The target was a globin from Branchiostoma.

Target sequence: MGANMGCSNSKKMSHESESANSGDSTPPKSSTPSALDERLPLTQKQKFLLLKSWKGVARQISQCGKTMLIRLFKDDPQLMAVFNQKFRHLRERDADVLYQDAILDAHAATVMEALHEAITHLDDSVFVMKVLHDVGKMHQRYNVDPSVFLKVEKPFLTAVSEVLGDRYTKNMEEIYTITIKFILATLSEGATMELTEDEQKNLGRLWRPPGRVHKFVRPEKVAAIVDAQSEENGVH

Starting minibinder sequence: MAVSMEELVARINDADDEESFELVREQLREKPVSSEEEAERFALELAERARGVGLSPYLIWQLFLVVQDEAEEQLRRQ

Predicted starting complex, target first:
Amino acid sequence: MGANMGCSNSKKMSHESESANSGDSTPPKSSTPSALDERLPLTQKQKFLLLKSWKGVARQISQCGKTMLIRLFKDDPQLMAVFNQKFRHLRERDADVLYQDAILDAHAATVMEALHEAITHLDDSVFVMKVLHDVGKMHQRYNVDPSVFLKVEKPFLTAVSEVLGDRYTKNMEEIYTITIKFILATLSEGATMELTEDEQKNLGRLWRPPGRVHKFVRPEKVAAIVDAQSEENGVH
Amino acid sequence: MAVSMEELVARINDADDEESFELVREQLREKPVSSEEEAERFALELAERARGVGLSPYLIWQLFLVVQDEAEEQLRRQ
Repeated sequence: MGANMGCSNSKKMSHESESANSGDSTPPKSSTPSALDERLPLTQKQKFLLLKSWKGVARQISQCGKTMLIRLFKDDPQLMAVFNQKFRHLRERDADVLYQDAILDAHAATVMEALHEAITHLDDSVFVMKVLHDVGKMHQRYNVDPSVFLKVEKPFLTAVSEVLGDRYTKNMEEIYTITIKFILATLSEGATMELTEDEQKNLGRLWRPPGRVHKFVRPEKVAAIVDAQSEENGVH
Repeated sequence: MAVSMEELVARINDADDEESFELVREQLREKPVSSEEEAERFALELAERARGVGLSPYLIWQLFLVVQDEAEEQLRRQ
């Protein structure tokens, strides 16, 4: 009975899916992650949950960004010295003054726009990597130690937790932690990448938020175009 | 010719990004700063007024960087 001994050894090994014991349906799992998935180990369900949760954060994105940066400086005062080299007017300011500062406000909002673009496009690995690398490269203008990005993790998670309240479950914390770790590592990579001559000349503008065009188009122009109007009766 | 901050912001509000950067550079070249404190005051007032008229945070941040670059160059020459 050669099928008993010789065949079964190899087949048993290749039949390691001893899932023969689980007679009933086990939901199939993603078995082959992309290169981005290895660095961002989120399931499709977790990405869906992230995007739903992020809508709540995005509604308060400016407040979230300001809270994050102020907490970063409170949690690590040595980072204030690095930041103060470019924001001298902030060096001796109380947290209440920092919260109202227009330049800090603008920077916080810009940071959150970059995070928003990354988080809402996680399925487009080429795009997300370019955004995060470009943002990371932009920080080379300040000679920022790449390890500084990793210090943003706790302030980010705290800020998100404060916005979401009871909806910041343990499951959501895990999802946000995986996500922000990927983002910050990729930003850190960008901060160490060699810049082309063109990039050096345009360092402050390697990335821009996608909504910039909307802010220069006046509503009056849009209203005139949209006056194409009700199609309710179908008569033109 | 240097204009008031109100007029500068109004022109920026009507310009695209590249024009806005050049408007700020021209303003600073017409009325140079003589100290880091003066440069900071200009930058903060520009940012506050730009926020007040609803310019995007990204543009405000970029204008701040333009002010910093131009002011650093001016003060280095002194």

Every structure and outcome here was computed, and none was measured in an experiment.

## Trial 1: Position 64

With the binder carrying Phe64 to Tyr, its predicted affinity fell sharply. Phe64, in helix 4, had rested against the target's Phe87 and Ile103, whereas the variant could not be placed with confidence. Tyrosine adds only a hydroxyl, so perhaps that greasy patch offered a polar group no partner. The starting design remained the incumbent.

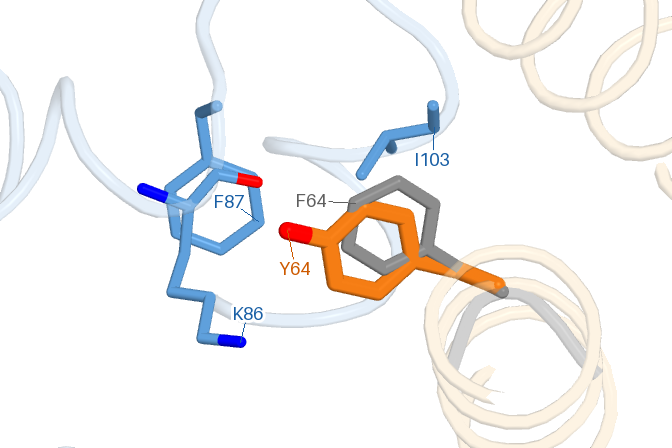
Phe64 to Tyr is laid onto the earlier pose, with the old side chain gray, the new one orange, and the target's Lys86, Phe87 and Ile103 blue. Each close-up shows one of several predicted models, with close polar atoms joined by dashes; some don't hold up in repeat predictions, and the text doesn't count them.

## Trial 2: Positions 13 and 69

In the prediction, Asn13 to Gln together with Asp69 to Trp appeared to compromise binding severely. The binder's Asn13, in helix 1, had made no lasting contact, but Asp69, in helix 4, had formed a salt bridge with the target's Arg141. No reliable pose emerged, and the pair was dropped. Losing that charge is the natural suspect, though neither replacement was tested alone.

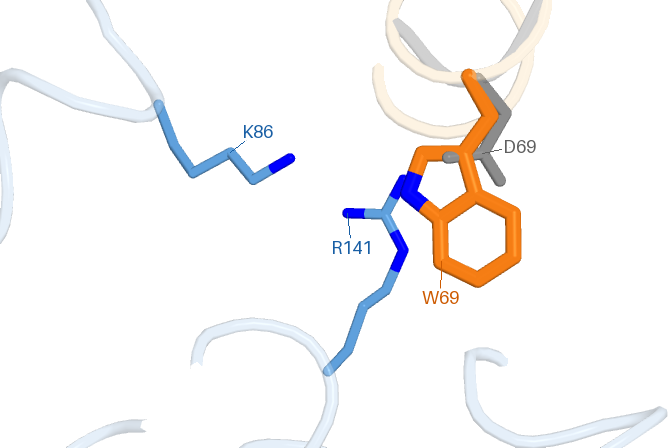
Asp69 to Trp is laid onto the earlier pose beside the target's Lys86 and Arg141.

## Trial 3: Position 16

Next came the Asp16 to Val variant, whose modelled binding was weaker than the incumbent's. This binder loop residue had grazed the target's Phe216, while valine found no consistent partner. The pose shifted, and the binder's Glu40 gained a hydrogen bond to the target's His89. These contacts did not clearly explain the loss, and Asp16 stayed.

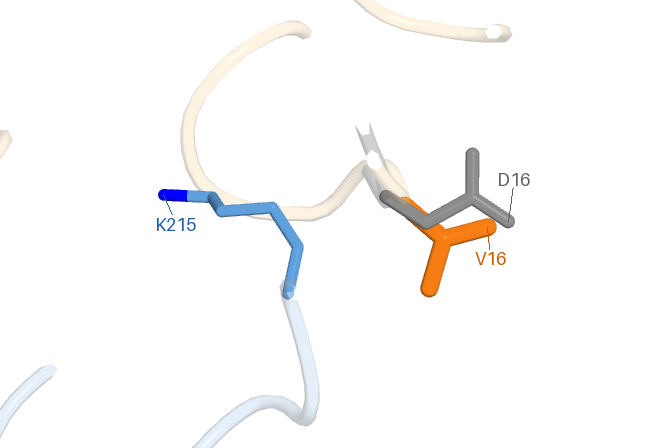
Asp16 to Val appears near the target's Lys215, with the old binder laid onto the new pose.

## Trial 4: Position 59

The computed outcome of Leu59 to Gly was a much less stable complex. In helix 4, the binder traded a faint contact with the target's Arg212 for faint ones with Lys215 and Phe216. The pose shifted, adding packing on the target's Phe216 and Thr110, but the binder's Ala47 and Leu65 came away from the target's Ala102 and Tyr142. Leucine, which was retained, may have supported the helix in a way flexible glycine could not.

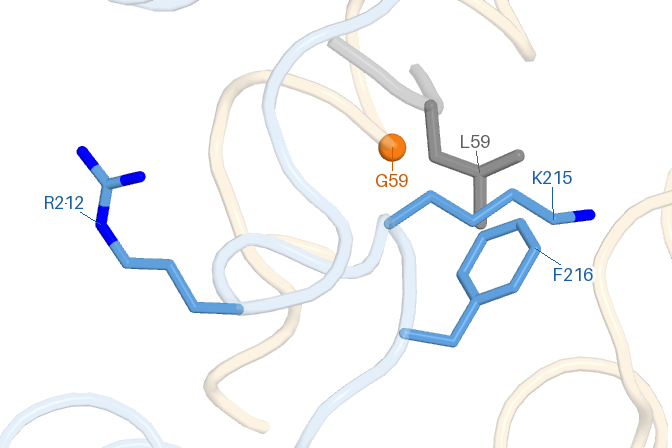
Leu59 to Gly is shown with the target's Arg212, Lys215 and Phe216.

## Trial 5: Positions 18 and 62

When the binder carried Glu18 to Lys and Gln62 to Leu, its expected affinity dropped steeply. Glu18, in helix 2, had formed a salt bridge with the target's Arg205, and Gln62, in helix 4, had brushed the target's Met138 and Gly204. The variant had no dependable pose and was set aside. Lysine facing arginine suggests repulsion, but the leucine could also have contributed.

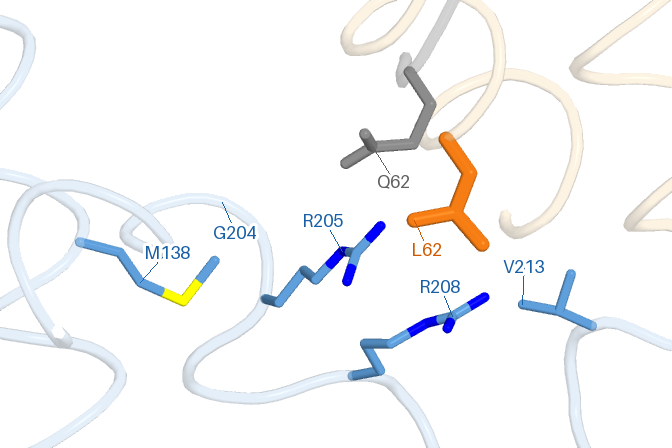
Gln62 to Leu is shown among the target's Met138, Gly204, Arg205 and Arg208.

## Trial 6: Positions 58 and 62

By the calculation, Tyr58 to Phe with Gln62 to Glu appeared to weaken binding. Tyr58, in the binder's helix 4, had lain against the target's Arg208 and Pro209. In a different pose, the phenylalanine met the target's Met138, His139 and Tyr142, and the glutamate formed a salt bridge with its Arg141. Those attractive contacts apparently did not make up for the old arrangement, and neither replacement was kept.

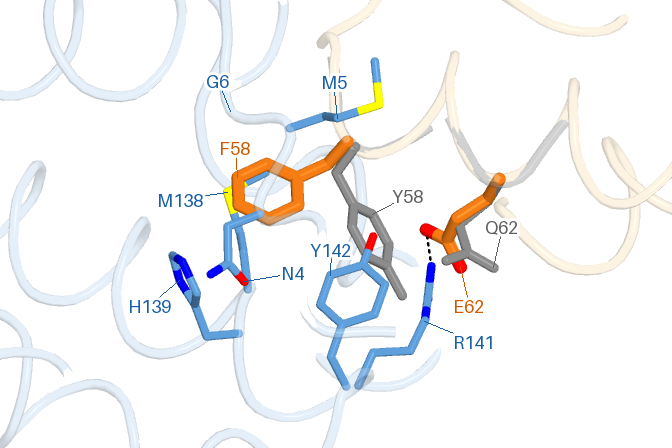
Tyr58 to Phe and Gln62 to Glu appear with the target's Met138, His139, Arg141 and Tyr142, the old binder laid onto the new pose.

## Trial 7: Positions 36 and 57

Here the variant combined Glu36 to Leu with Pro57 to Gly, and its predicted binding was stronger than the incumbent's. Binder position 36, in helix 3, only skimmed the target's Arg88 before and after. Pro57, early in helix 4, had pressed on the target's Ala106 and Ala109, whereas glycine touched them and Thr110 lightly. The binder's Leu44 also gained packing on the target's His89. Removing the proline ring may have let the helices settle, but the credit belonged to the pair, and both entered the new incumbent.

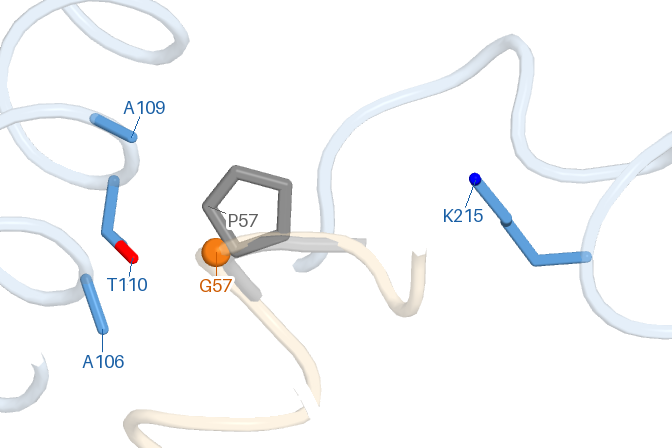
Pro57 to Gly is shown with the target's Ala106, Ala109, Thr110 and Lys215.

## Trial 8: Positions 18 and 64

The modelled result of Glu18 to Tyr plus Phe64 to Arg was a destabilized complex. The pose changed, and binder position 18 exchanged its salt bridge with the target's Arg205 for packing on Lys201. The new arginine still lay against the target's Phe87 and Ile103, but brought a charge to a hydrophobic patch. Either replacement could have been costly, and both were discarded.

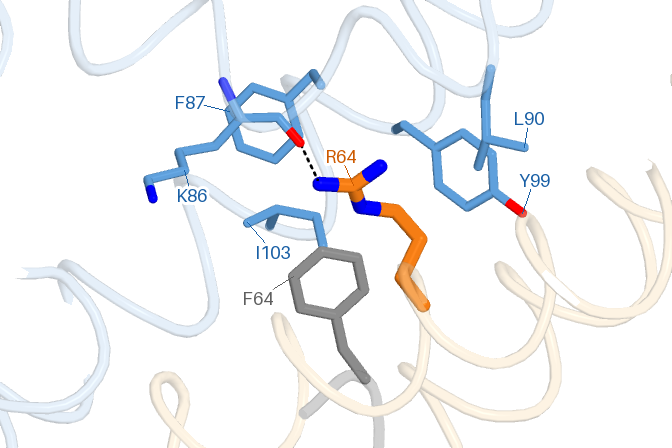
Phe64 to Arg is shown with the target's Phe87, Leu90, Tyr99 and Ile103.

## Trial 9: Position 56

Once the binder carried Ser56 to Tyr, its computed affinity fell a long way. The serine, in the loop before helix 4, had hydrogen bonded to the target's Arg212. Tyrosine instead leaned on the target's Ala109 in a different pose. Both have a hydroxyl, but the large ring probably could not fit where serine did, and Ser56 stayed.

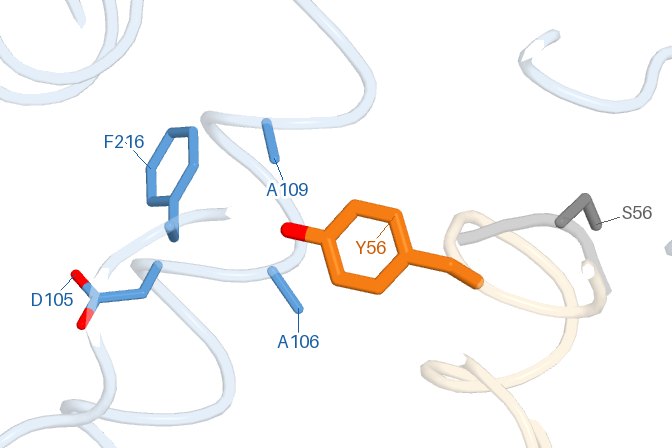
Ser56 to Tyr appears with the target's Asp105, Ala106, Ala109 and Phe216, the old binder laid onto the new pose.

## Trial 10: Position 40

As modelled, Glu40 to Tyr appeared to impair binding. Glu40, in the binder's helix 3, had hydrogen bonded to the backbone of the target's Arg88. Tyrosine packed against neighbouring His89 and bonded to its backbone, with the binder docked differently. An acid may have suited this basic neighbourhood better, and the incumbent stood.

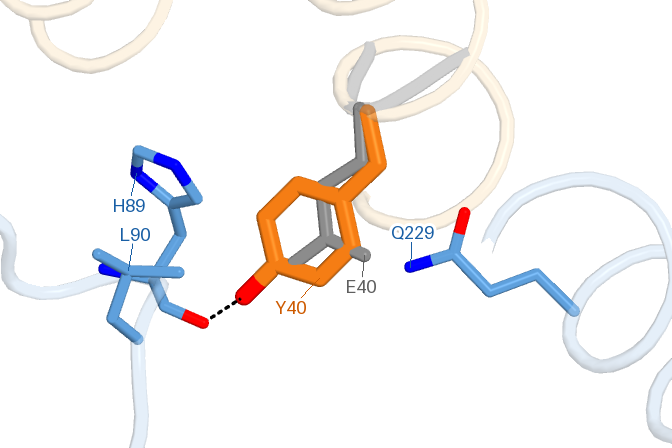
Glu40 to Tyr appears with the target's His89, Leu90 and Gln229, the old binder laid onto the new pose.

## Trial 11: Position 37

For the Glu37 to Met variant, predicted binding was about level with the incumbent's. The glutamate, in the binder's helix 3, had no regular partner, and methionine only just reached the target's Arg88. A position on the fringe seemingly cared little about charge, and the replacement was not carried forward.

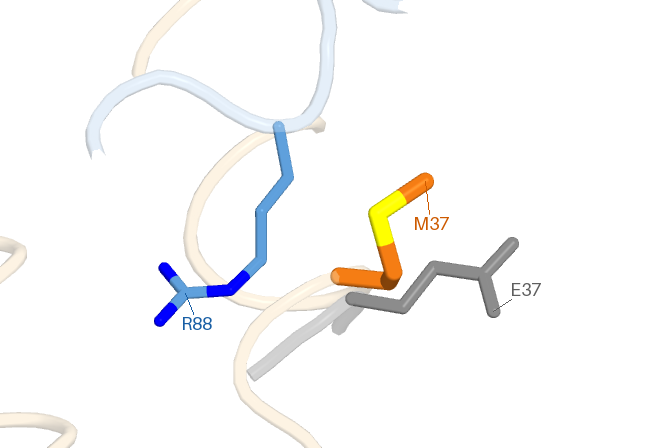
Glu37 to Met is shown beside the target's Arg88.

## Trial 12: Position 40

The predicted effect of Glu40 to Asp was to stabilize the complex. Where the binder's glutamate had bonded to the backbone of the target's Arg88, the shorter aspartate packed against that arginine and formed a salt bridge. There was a price: the binder's Glu48 and Leu65 lost packing on the target's Ala102 and Tyr142, and its Glu72 lost a salt bridge to the target's Lys86. A better placed charge plausibly outweighed all that, and this variant became the incumbent.

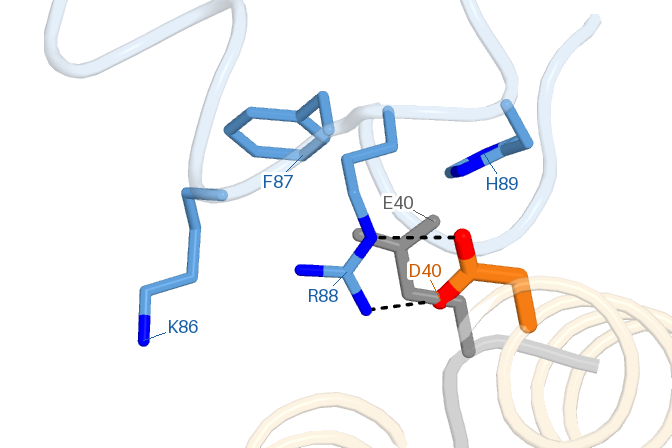
Glu40 to Asp is shown with the target's Lys86, Phe87, Arg88 and His89.

## Trial 13: Position 65

With Leu65 to Tyr in the binder, expected affinity declined. The leucine, in helix 4, had by now been resting on the target's Arg141, and tyrosine kept that contact while adding the target's Tyr142. The contacts therefore did not explain the decline, and Leu65 was retained.

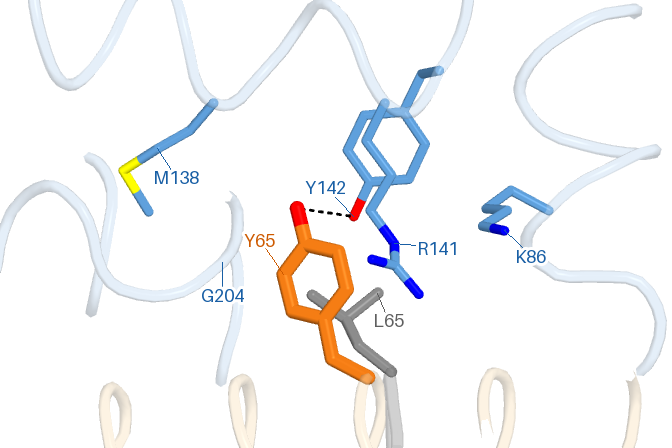
Leu65 to Tyr is shown with the target's Met138, Arg141 and Tyr142.

## Trial 14: Position 57

According to the prediction, Gly57 to Phe appeared to hurt binding. The binder's glycine had sat lightly over the target's Ala106, Ala109 and Thr110. Phenylalanine engaged the target's Ile103, Ala106, His107 and Thr110, but in another pose. Together with the earlier proline result, this suggested little room against that target helix, and Gly57 stayed.

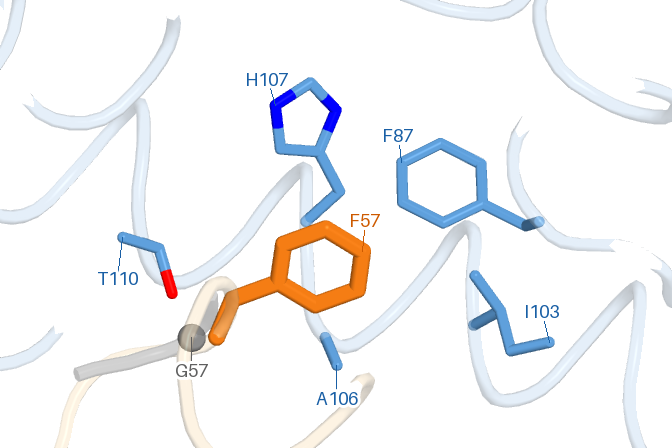
Gly57 to Phe appears with the target's Ile103, Ala106, His107 and Thr110, the old binder laid onto the new pose.

## Trial 15: Position 13

The variant assessed here was Asn13 to Arg, and its computed binding was stronger than the incumbent's. Asparagine, in the binder's helix 1, had made no stable contact, whereas arginine hydrogen bonded through its own backbone to the target's Lys215. The binder's Gly54 and Ser56 gained backbone-to-backbone bonds with the target's Val217 and Lys215 respectively, and Ser56 also bonded to the backbone of the target's His214. The arginine side chain may thus have helped indirectly, and the replacement was kept.

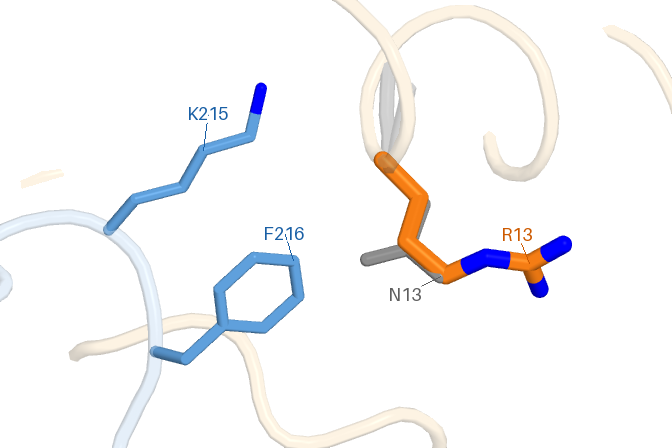
Asn13 to Arg appears with the target's Lys215 and Phe216, the old binder laid onto the new pose.

## What the predictions favored

The best design overall carried Asn13 to Arg, Glu36 to Leu, Glu40 to Asp and Pro57 to Gly. It had a confidently modelled interface and was predicted to bind far better than the starting design.

Final sequence: MAVSMEELVARIRDADDEESFELVREQLREKPVSSLEEADRFALELAERARGVGLSGYLIWQLFLVVQDEAEEQLRRQ

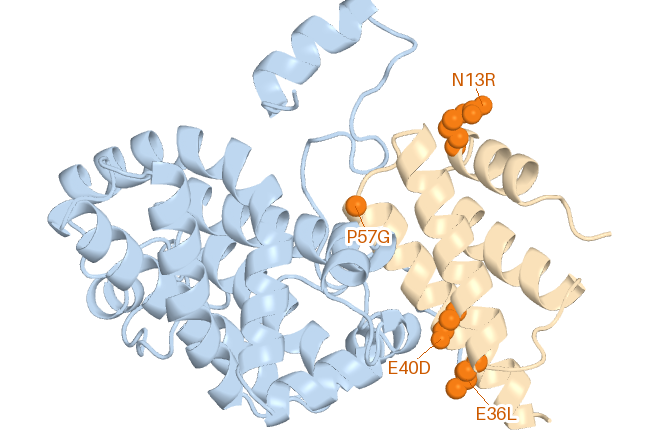
The final complex is shown with the target pale blue, the binder pale orange, and the side chains that differ from the start as orange spheres.

So what did this target want? The predictions favored a hydrophobic centre on the binder's helix 4, with Ile60, Trp61 and Phe64 covering the target's patch of Phe87, Ile103, Ala106 and His107, helped by the binder's Leu44 and Ala47. Around that centre they favored complementary charges: the binder's Asp17, Asp40 and Asp69 met the target's Arg208, Arg88 and Arg141, and the binder's Arg51 met the target's Asp105. Of these charged positions, only 40 was tested alone, and there the short acid did best.

They also favored small residues at binder positions 56 and 57, leucine at 59 and arginine at 13, with the binder's loop hydrogen bonded along the target's His214 to Val217.

The replacements they disfavored were aromatic rings at binder positions 40, 56, 57 and 65, valine at 16, glycine at 59 and added polarity at 64. Removing the acids at 18 or 69, or altering Tyr58 or Gln62, also looked risky, though that evidence came only from paired replacements. Every variant that moved the binder into a shifted or different pose was predicted to bind less well, however appealing its new contacts looked.